# Mutating a minibinder against a Leviviricetes coat protein

The target is the coat protein from Leviviricetes: MSLADPQTVTISGTTTPLPRTSVDQDESEYTSGDGLIKLLVSHAYGKRQRRLVRIDHAKMAADVFKPTENVKVGMSVYTVFDLPPAGYTAAEALAVWSGFNTQLTATSNAVVTKILGGES

The starting design is a 67-residue minibinder: SAYRAAREEVNRLYDEFRDGFFRRLLEGDDEEVEEAQRDNAEMQARLQRAKSVEEQLAIMKEFVARQ

Predicted complex (target, then binder):
């Protein structure tokens, strides 16, 4: 079983389809038509069970060293579920993530906004 | 142009470093994960202070080589 194809993401009110552009045994990649937005899902099974979900976002912006020219810049936002080999069901791990997400987004994303402004 | 080629190479090396960073985050033991996070933080700080694309290129070559 795999995630839906395409995936979608909504950023600043714009919903972008992300068709599946790559698949491997433990990894799938979903990329927008212009290549500027990617969703990556990856799994690793070693001493720990680790699961990555990552959004990569890129845009054209003024080059800081030559402001009359544009350069491609990018950022990433990701979550890693860092699990022991046993001891957490999927439901238990989801509950921990859900609590984390609720704390981050409470009061109109106040915690995330403060972190992006440099507070800790 | 030569400037644009340098800019593109910085971006290529950054992507290479990022791929290695996430590989270490997923596959490394606790010590390797902590080292990867310190390397990434150091690289980002030095890139922020760089005053030219040539400095950025040297920084990226150094950090890719560490991996």
């Amino acid at each position: 079983m795999s995630l839906a194809d395409p995936q979608t993401v909504t950023i600043s009110g714009t919903t972008t389809p992300l068709p599946r552009t790559s698949v491997d045994q433990d990894e799938s990649e979903y990329t927008s038509g212009d290549g500027l937005i990617k969703l990556l899902v990856s799994h690793a099974y070693g001493k720990r069970q680790r699961r990555l979900v990552r959004i990569d976002h890129a845009k054209m912006a003024a080059d800081v060293f030559k402001p009359t020219e544009n350069v491609k810049v990018g950022m990433s936002v990701y979550t890693v579920f860092d699990l022991p080999p046993a001891g957490y069901t999927a439901a238990e791990a989801l509950a921990v993530w859900s609590g984390f997400n609720t704390q981050l987004t409470a009061t109109s994303n106040a915690v995330v906004t403060k972190i992006l402004g440099g507070e800790s | 142009s030569a400037y644009r080629a340098a800019r593109e190479e910085v971006n290529r090396l950054y992507d290479e470093f990022r791929d290695g960073f996430f590989r270490r985050l997923l596959e490394g033991d606790d010590e390797e994960v902590e080292e990867a996070q310190r390397d990434n933080a150091e690289m980002q700080a030095r890139l922020q202070r760089a005053k030219s694309v040539e400095e950025q290129l040297a920084i990226m070559k150094e950090f890719v080589a560490r991996q």

Nothing here is measured in a laboratory; every structure and outcome is a computed prediction.

## The edges near target Arg50 and Phe65

In the V33K/K51P mutant, the binder's predicted hold on the target is weaker. Binder Val33, in helix 2, only grazes target Arg50. Lys33 forms a salt bridge with target Asp82 but brings a positive charge close to Arg50, which also pairs with binder Asp30. In a binder loop, Pro51 brushes target Phe65 just as Lys51 does. Charge repulsion or proline's backbone constraint could explain the loss, and neither mutation is kept.

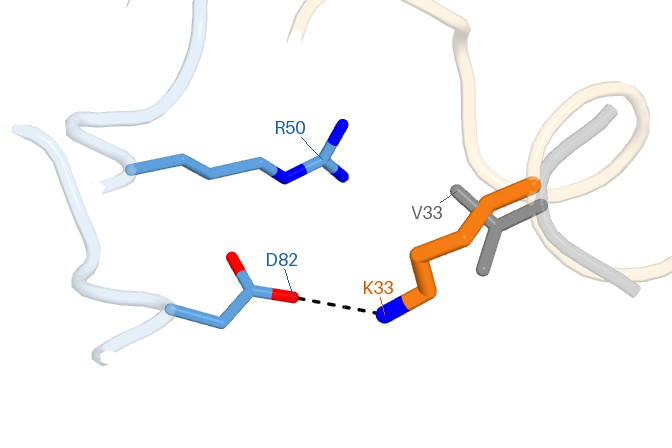
V33K beside target Arg50 and Asp82, with the old side chain in gray, the new one in orange and target residues in blue. Dashes in these pictures mark polar contacts in a single prediction; a bond that most other predictions lack is treated as absent in the text.

With V53L, predicted binding improves over the best design so far. At this helix 3 position, valine and the larger leucine both make only glancing contact with target Phe65. Elsewhere, binder Tyr3 gains packing against target Glu69, but the local contacts do not explain the improvement. V53L is carried forward.

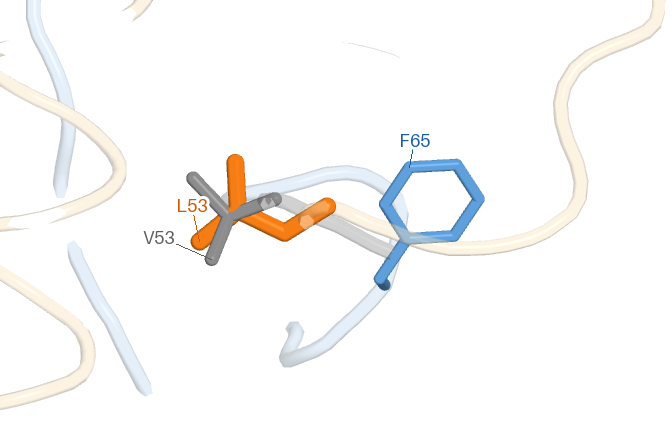
V53L beside target Phe65.

## Helix 1 and the target's strands

The short version for R7K/R18K: better predicted binding. Binder Arg7 forms a salt bridge with target Asp63 and rests against target Val71, whereas Lys7 keeps only the Val71 contact. Binder Lys18 retains the salt bridge to target Asp56 and remains near the like-charged target Arg54, but lacks arginine's hydrogen bond to target Ser76. Lysine's smaller charged group may fit more easily, although the lost contacts offer no clear explanation. Both mutations are kept, and their effects cannot be separated.

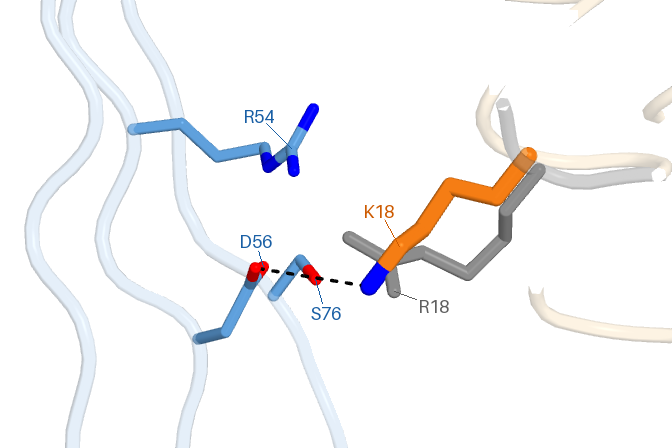
R18K with target Arg54, Asp56 and Ser76.

Introduced into the best design so far, L25Y/N40H produces a loss in predicted binding. Binder Leu25 lies against target Tyr78, while Tyr25 meets target Val80 instead, preserving the backbone hydrogen bond to target Arg50. Binder Leu26 also shifts its packing from Arg50 to Val80. Binder position 40, in helix 2, has no lasting target contact with either side chain. Either mutation could be responsible, and the pair is dropped.

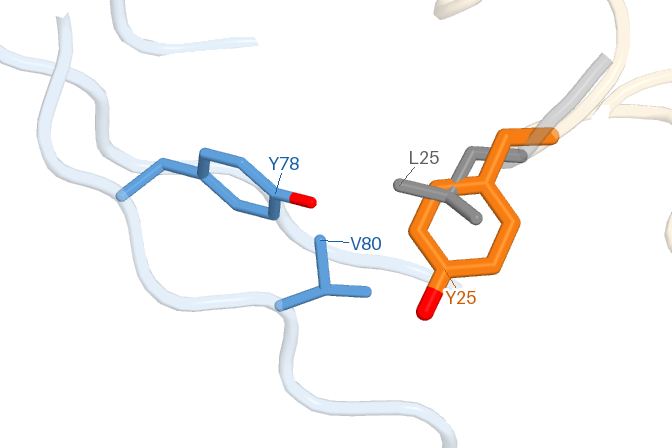
L25Y, from L25Y/N40H, with target Tyr78 and Val80.

In the L25Y/A58E mutant, the binder's predicted hold is essentially unchanged. Binder Tyr25 and Leu26 again settle against target Val80, and position 58 in helix 3 stays out of the interface. Since the same rearrangement carries no apparent cost here, N40H becomes the likelier cause of the previous loss. This pair is not adopted.

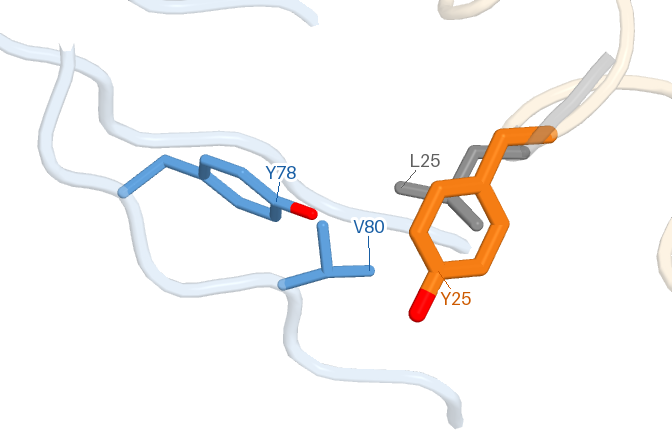
L25Y, from L25Y/A58E, with target Tyr78 and Val80.

With D19E/L25Y/A58E, predicted binding holds steady against the best design so far. Binder Asp19 has no persistent partner on the target, but the longer Glu19 reaches target Arg54 to form a salt bridge. It also approaches the negative target Asp56, which may offset the attraction. Binder positions 25, 26 and 58 behave as in the previous mutant, and nothing is carried forward.

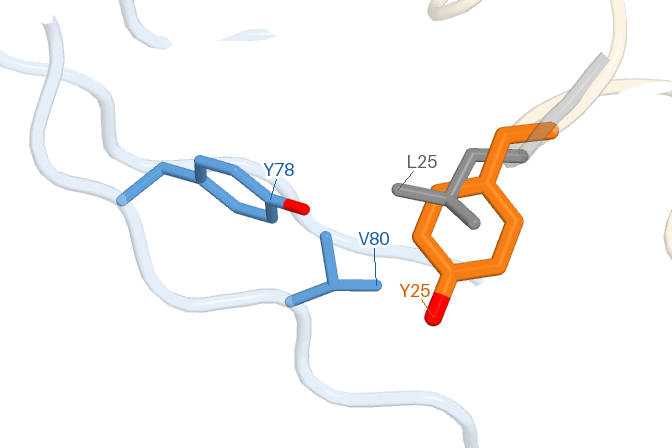
L25Y, from D19E/L25Y/A58E, with target Tyr78 and Val80.

## Helix 3 beside target Phe65

The short version for L53F: worse predicted binding. An aromatic ring might pair with target Phe65, yet binder Phe53 only skims it, as leucine does. Binder Lys7 gains a salt bridge to target Asp63, so the contacts do not account for the loss. Leucine outperforms both valine and phenylalanine here, suggesting a preference for its size or shape, and it stays.

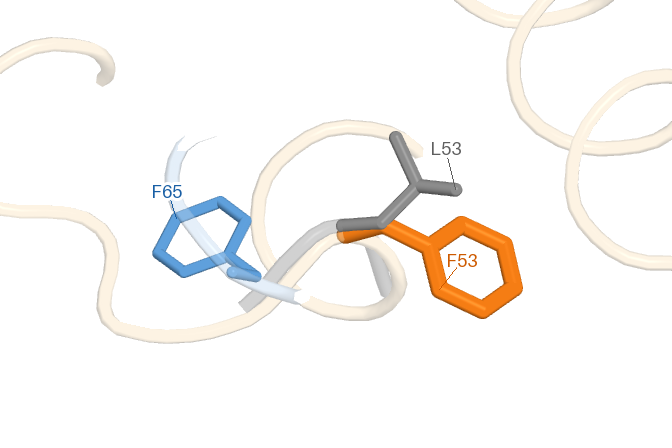
L53F beside target Phe65.

## Around target Arg54 and Arg50

Introduced into the best design so far, D19E/A58E produces no net change in predicted binding. Binder Glu19 adds the salt bridge to target Arg54, this time without approaching target Asp56, while binder Glu58 finds no steady partner. Repulsion from Asp56 therefore seems insufficient to explain why the bridge brings no benefit. The pair is set aside.

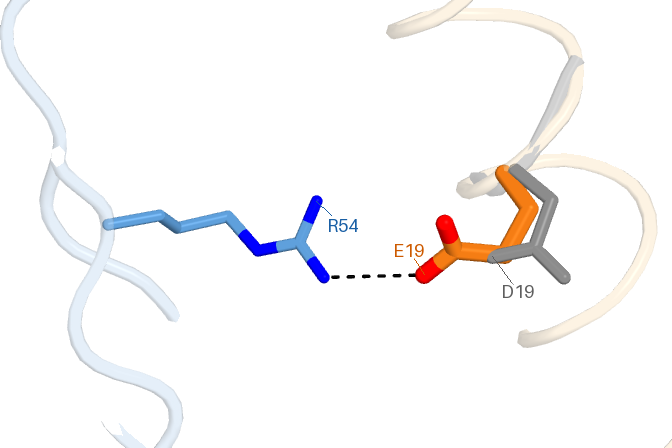
D19E, from D19E/A58E, with target Arg54.

In the single mutant D19E, the binder's predicted hold is again about the same. The new salt bridge to target Arg54 now appears in isolation. Exposed ion pairs often gain little, because forming them displaces water and restrains flexible side chains, and that may apply here. The binder retains Asp19.

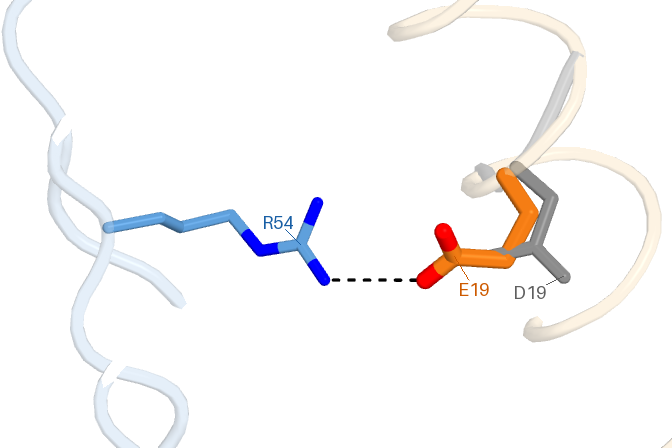
D19E with target Arg54.

With D19E/L25Y, predicted binding stays level with the best design so far. Binder Glu19 pairs with target Arg54 while lying near target Asp56. Binder Tyr25 and Leu26 trade packing against target Tyr78 and Arg50, respectively, for Val80. The result matches that of D19E/L25Y/A58E, suggesting that A58E contributes little. Neither mutation is kept.

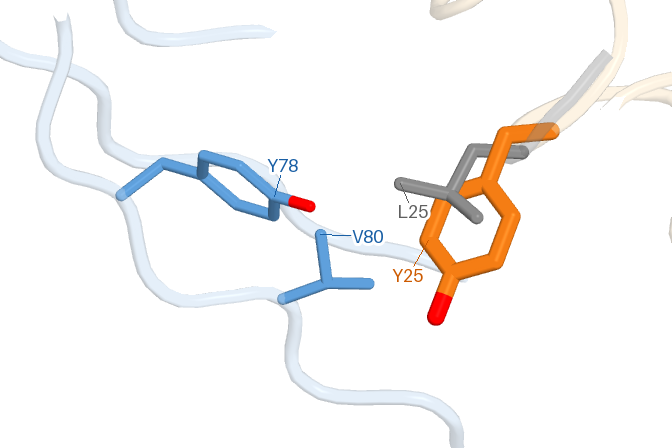
L25Y, from D19E/L25Y, with target Tyr78 and Val80.

The short version for S1D/V33E: worse predicted binding. Binder Ser1 lightly contacts target Glu69, so Asp1 puts two negative charges together. Binder Glu33 turns valine's slight contact with target Arg50 into a salt bridge, but sits near target Asp82. This mirrors Lys33: either charge finds both an attractive and a repulsive neighbor. A neutral residue may suit the site better, though neither substitution is tested alone. Ser1 and Val33 remain.

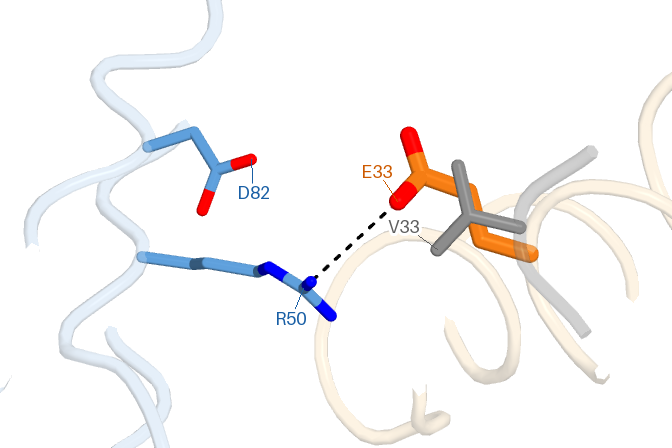
V33E with target Arg50 and Asp82.

Introduced into the best design so far, D15E/D19E/L25Y leaves predicted binding about where it is. Neither acid at binder position 15 engages the target consistently, and this time Glu19 does not either, suggesting that its salt bridge is easily lost. Binder Tyr25 again moves to target Val80, which Leu26 also reaches without giving up target Arg50. These mutations are not adopted.

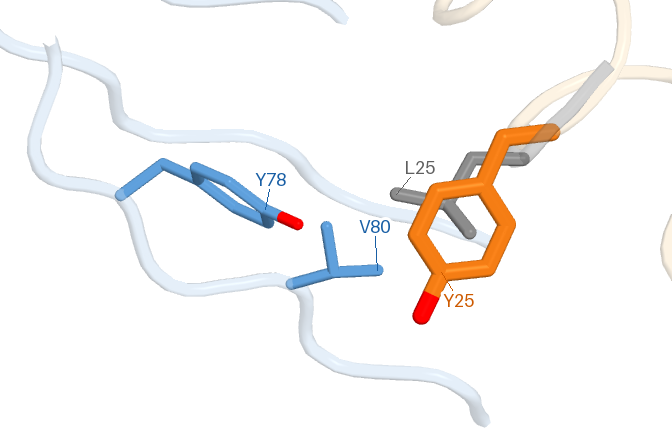
L25Y, from D15E/D19E/L25Y, with target Tyr78 and Val80.

## The two ends of helix 1

In the S1Y/Y3D/E27D mutant, the binder's predicted hold is far weaker. The complex cannot be modelled reliably, so only the old contacts offer clues. Binder Tyr3 hydrogen-bonds to target Asp63 and nestles against Asp63, Lys66 and Glu69. Binder Ser1 merely brushes Glu69, and Glu27 grazes target Ala44 and Arg50. Replacing the ring with an acid beside two target acids makes Y3D the leading suspect, without proving its role. All three mutations are discarded.

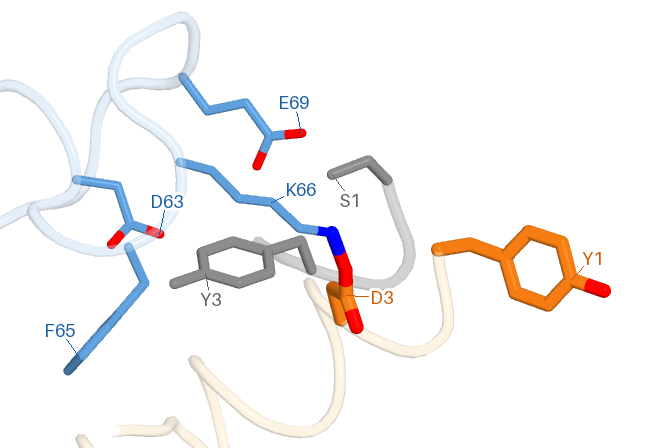
Y3D and S1Y with target Asp63, Phe65, Lys66 and Glu69.

With K18I/L26D, predicted binding deteriorates sharply against the best design so far. Again the binder has no reliable placement. Isoleucine cannot reproduce the salt bridge from binder Lys18 to target Asp56. Aspartate would put a charge where binder Leu26 presses against target Leu52 and Arg50, and the nearby arginine may not compensate for lost hydrophobic packing. Either change could be costly, and both are rejected.

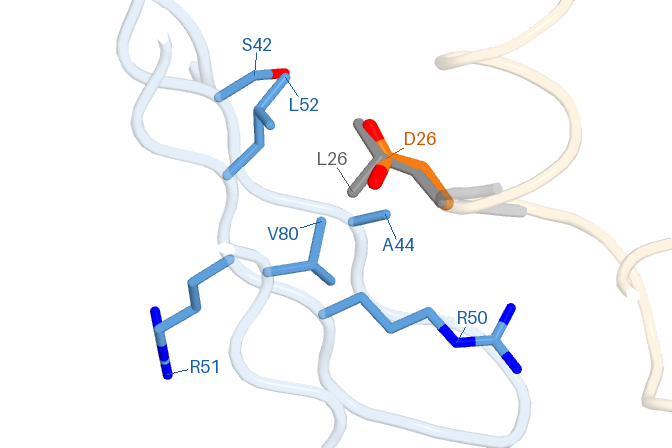
L26D laid onto the earlier design's pose, with target Ser42, Ala44, Arg50, Arg51, Leu52 and Val80.

## Target Val80 and the binder's periphery

The short version for A6L/L25Y/Q37F: better predicted binding. Binder Tyr25 and Leu26 make their familiar shift from target Tyr78 and Arg50 to Val80, and binder Tyr3 gains contact with target Val71. Binder positions 6 and 37, in helices 1 and 2, have no sustained target contact before or after. Since other mutants containing L25Y show no gain, Leu6 or Phe37 plausibly contributes, perhaps by adjusting how the binder's helices pack. No mutation is isolated, and all three are carried forward.

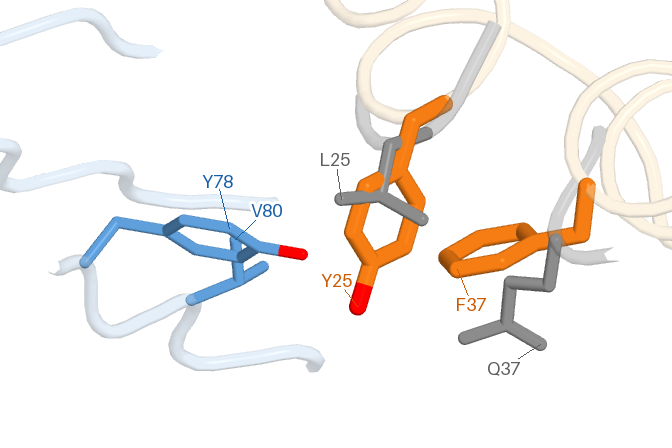
L25Y and Q37F with target Tyr78 and Val80.

Introduced into the best design so far, K51R produces no net change in predicted binding. This binder loop position keeps its positive charge and its marginal contact with target Phe65, consistent with a conservative swap at the rim. Lys51 stays.

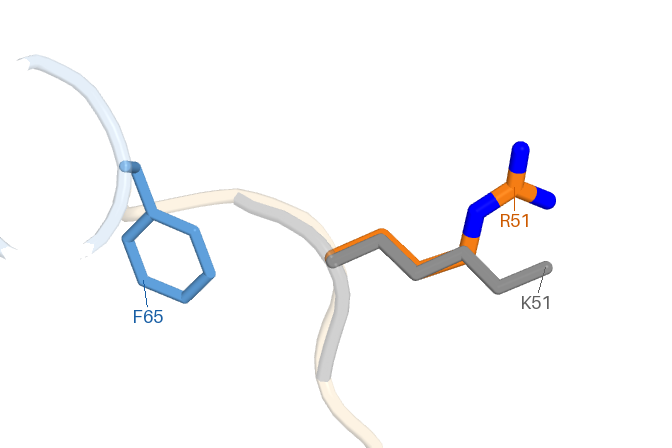
K51R beside target Phe65.

## The whole interface

The best design overall carries A6L/R7K/R18K/L25Y/Q37F/V53L. It has a confidently modelled interface and is predicted to bind far better than the starting design.

Its sequence is: SAYRALKEEVNRLYDEFKDGFFRRYLEGDDEEVEEAFRDNAEMQARLQRAKSLEEQLAIMKEFVARQ

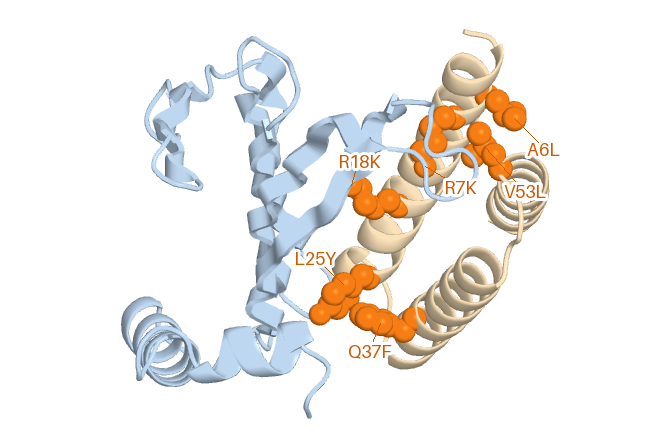
The final complex, with the target in pale blue, the binder in pale orange and side chains that differ from the start as orange spheres.

The predictions favor a binder whose first helix carries the interface. At one end, binder Tyr3 supplies a hydrogen bond to target Asp63 and an aromatic surface for that residue and target Lys66, Glu69 and Val71. Nearby, binder Lys7 rests against Val71, while binder Ser1, Arg4 and Asn11 hydrogen-bond to target Glu69 and the backbones of Asn70 and Lys72, respectively. In the middle, the positive binder Lys18 pairs with target Asp56 and, in the final model, hydrogen-bonds to target Ser76.

At the other end, large hydrophobic or aromatic side chains are favored. Binder Phe22 covers target Leu52, Arg54 and Tyr78, binder Tyr25 meets target Val80, and binder Leu26 spans Leu52 and Val80. The backbones of binder Tyr25 and Gly28 hydrogen-bond to target Arg50. In helix 3, binder Gln56 lies against target Phe65, and leucine is the best of the residues tried at position 53. Hydrophobic residues at binder positions 6 and 37 may help indirectly.

The predictions disfavor phenylalanine at binder position 53 and give no reward for an extra salt bridge from position 19. Judging from combined mutations, they also argue against an acid at position 1 or either charge at position 33, and most strongly against designs that replace Tyr3 or Leu26 with an acid or remove the positive charge at position 18.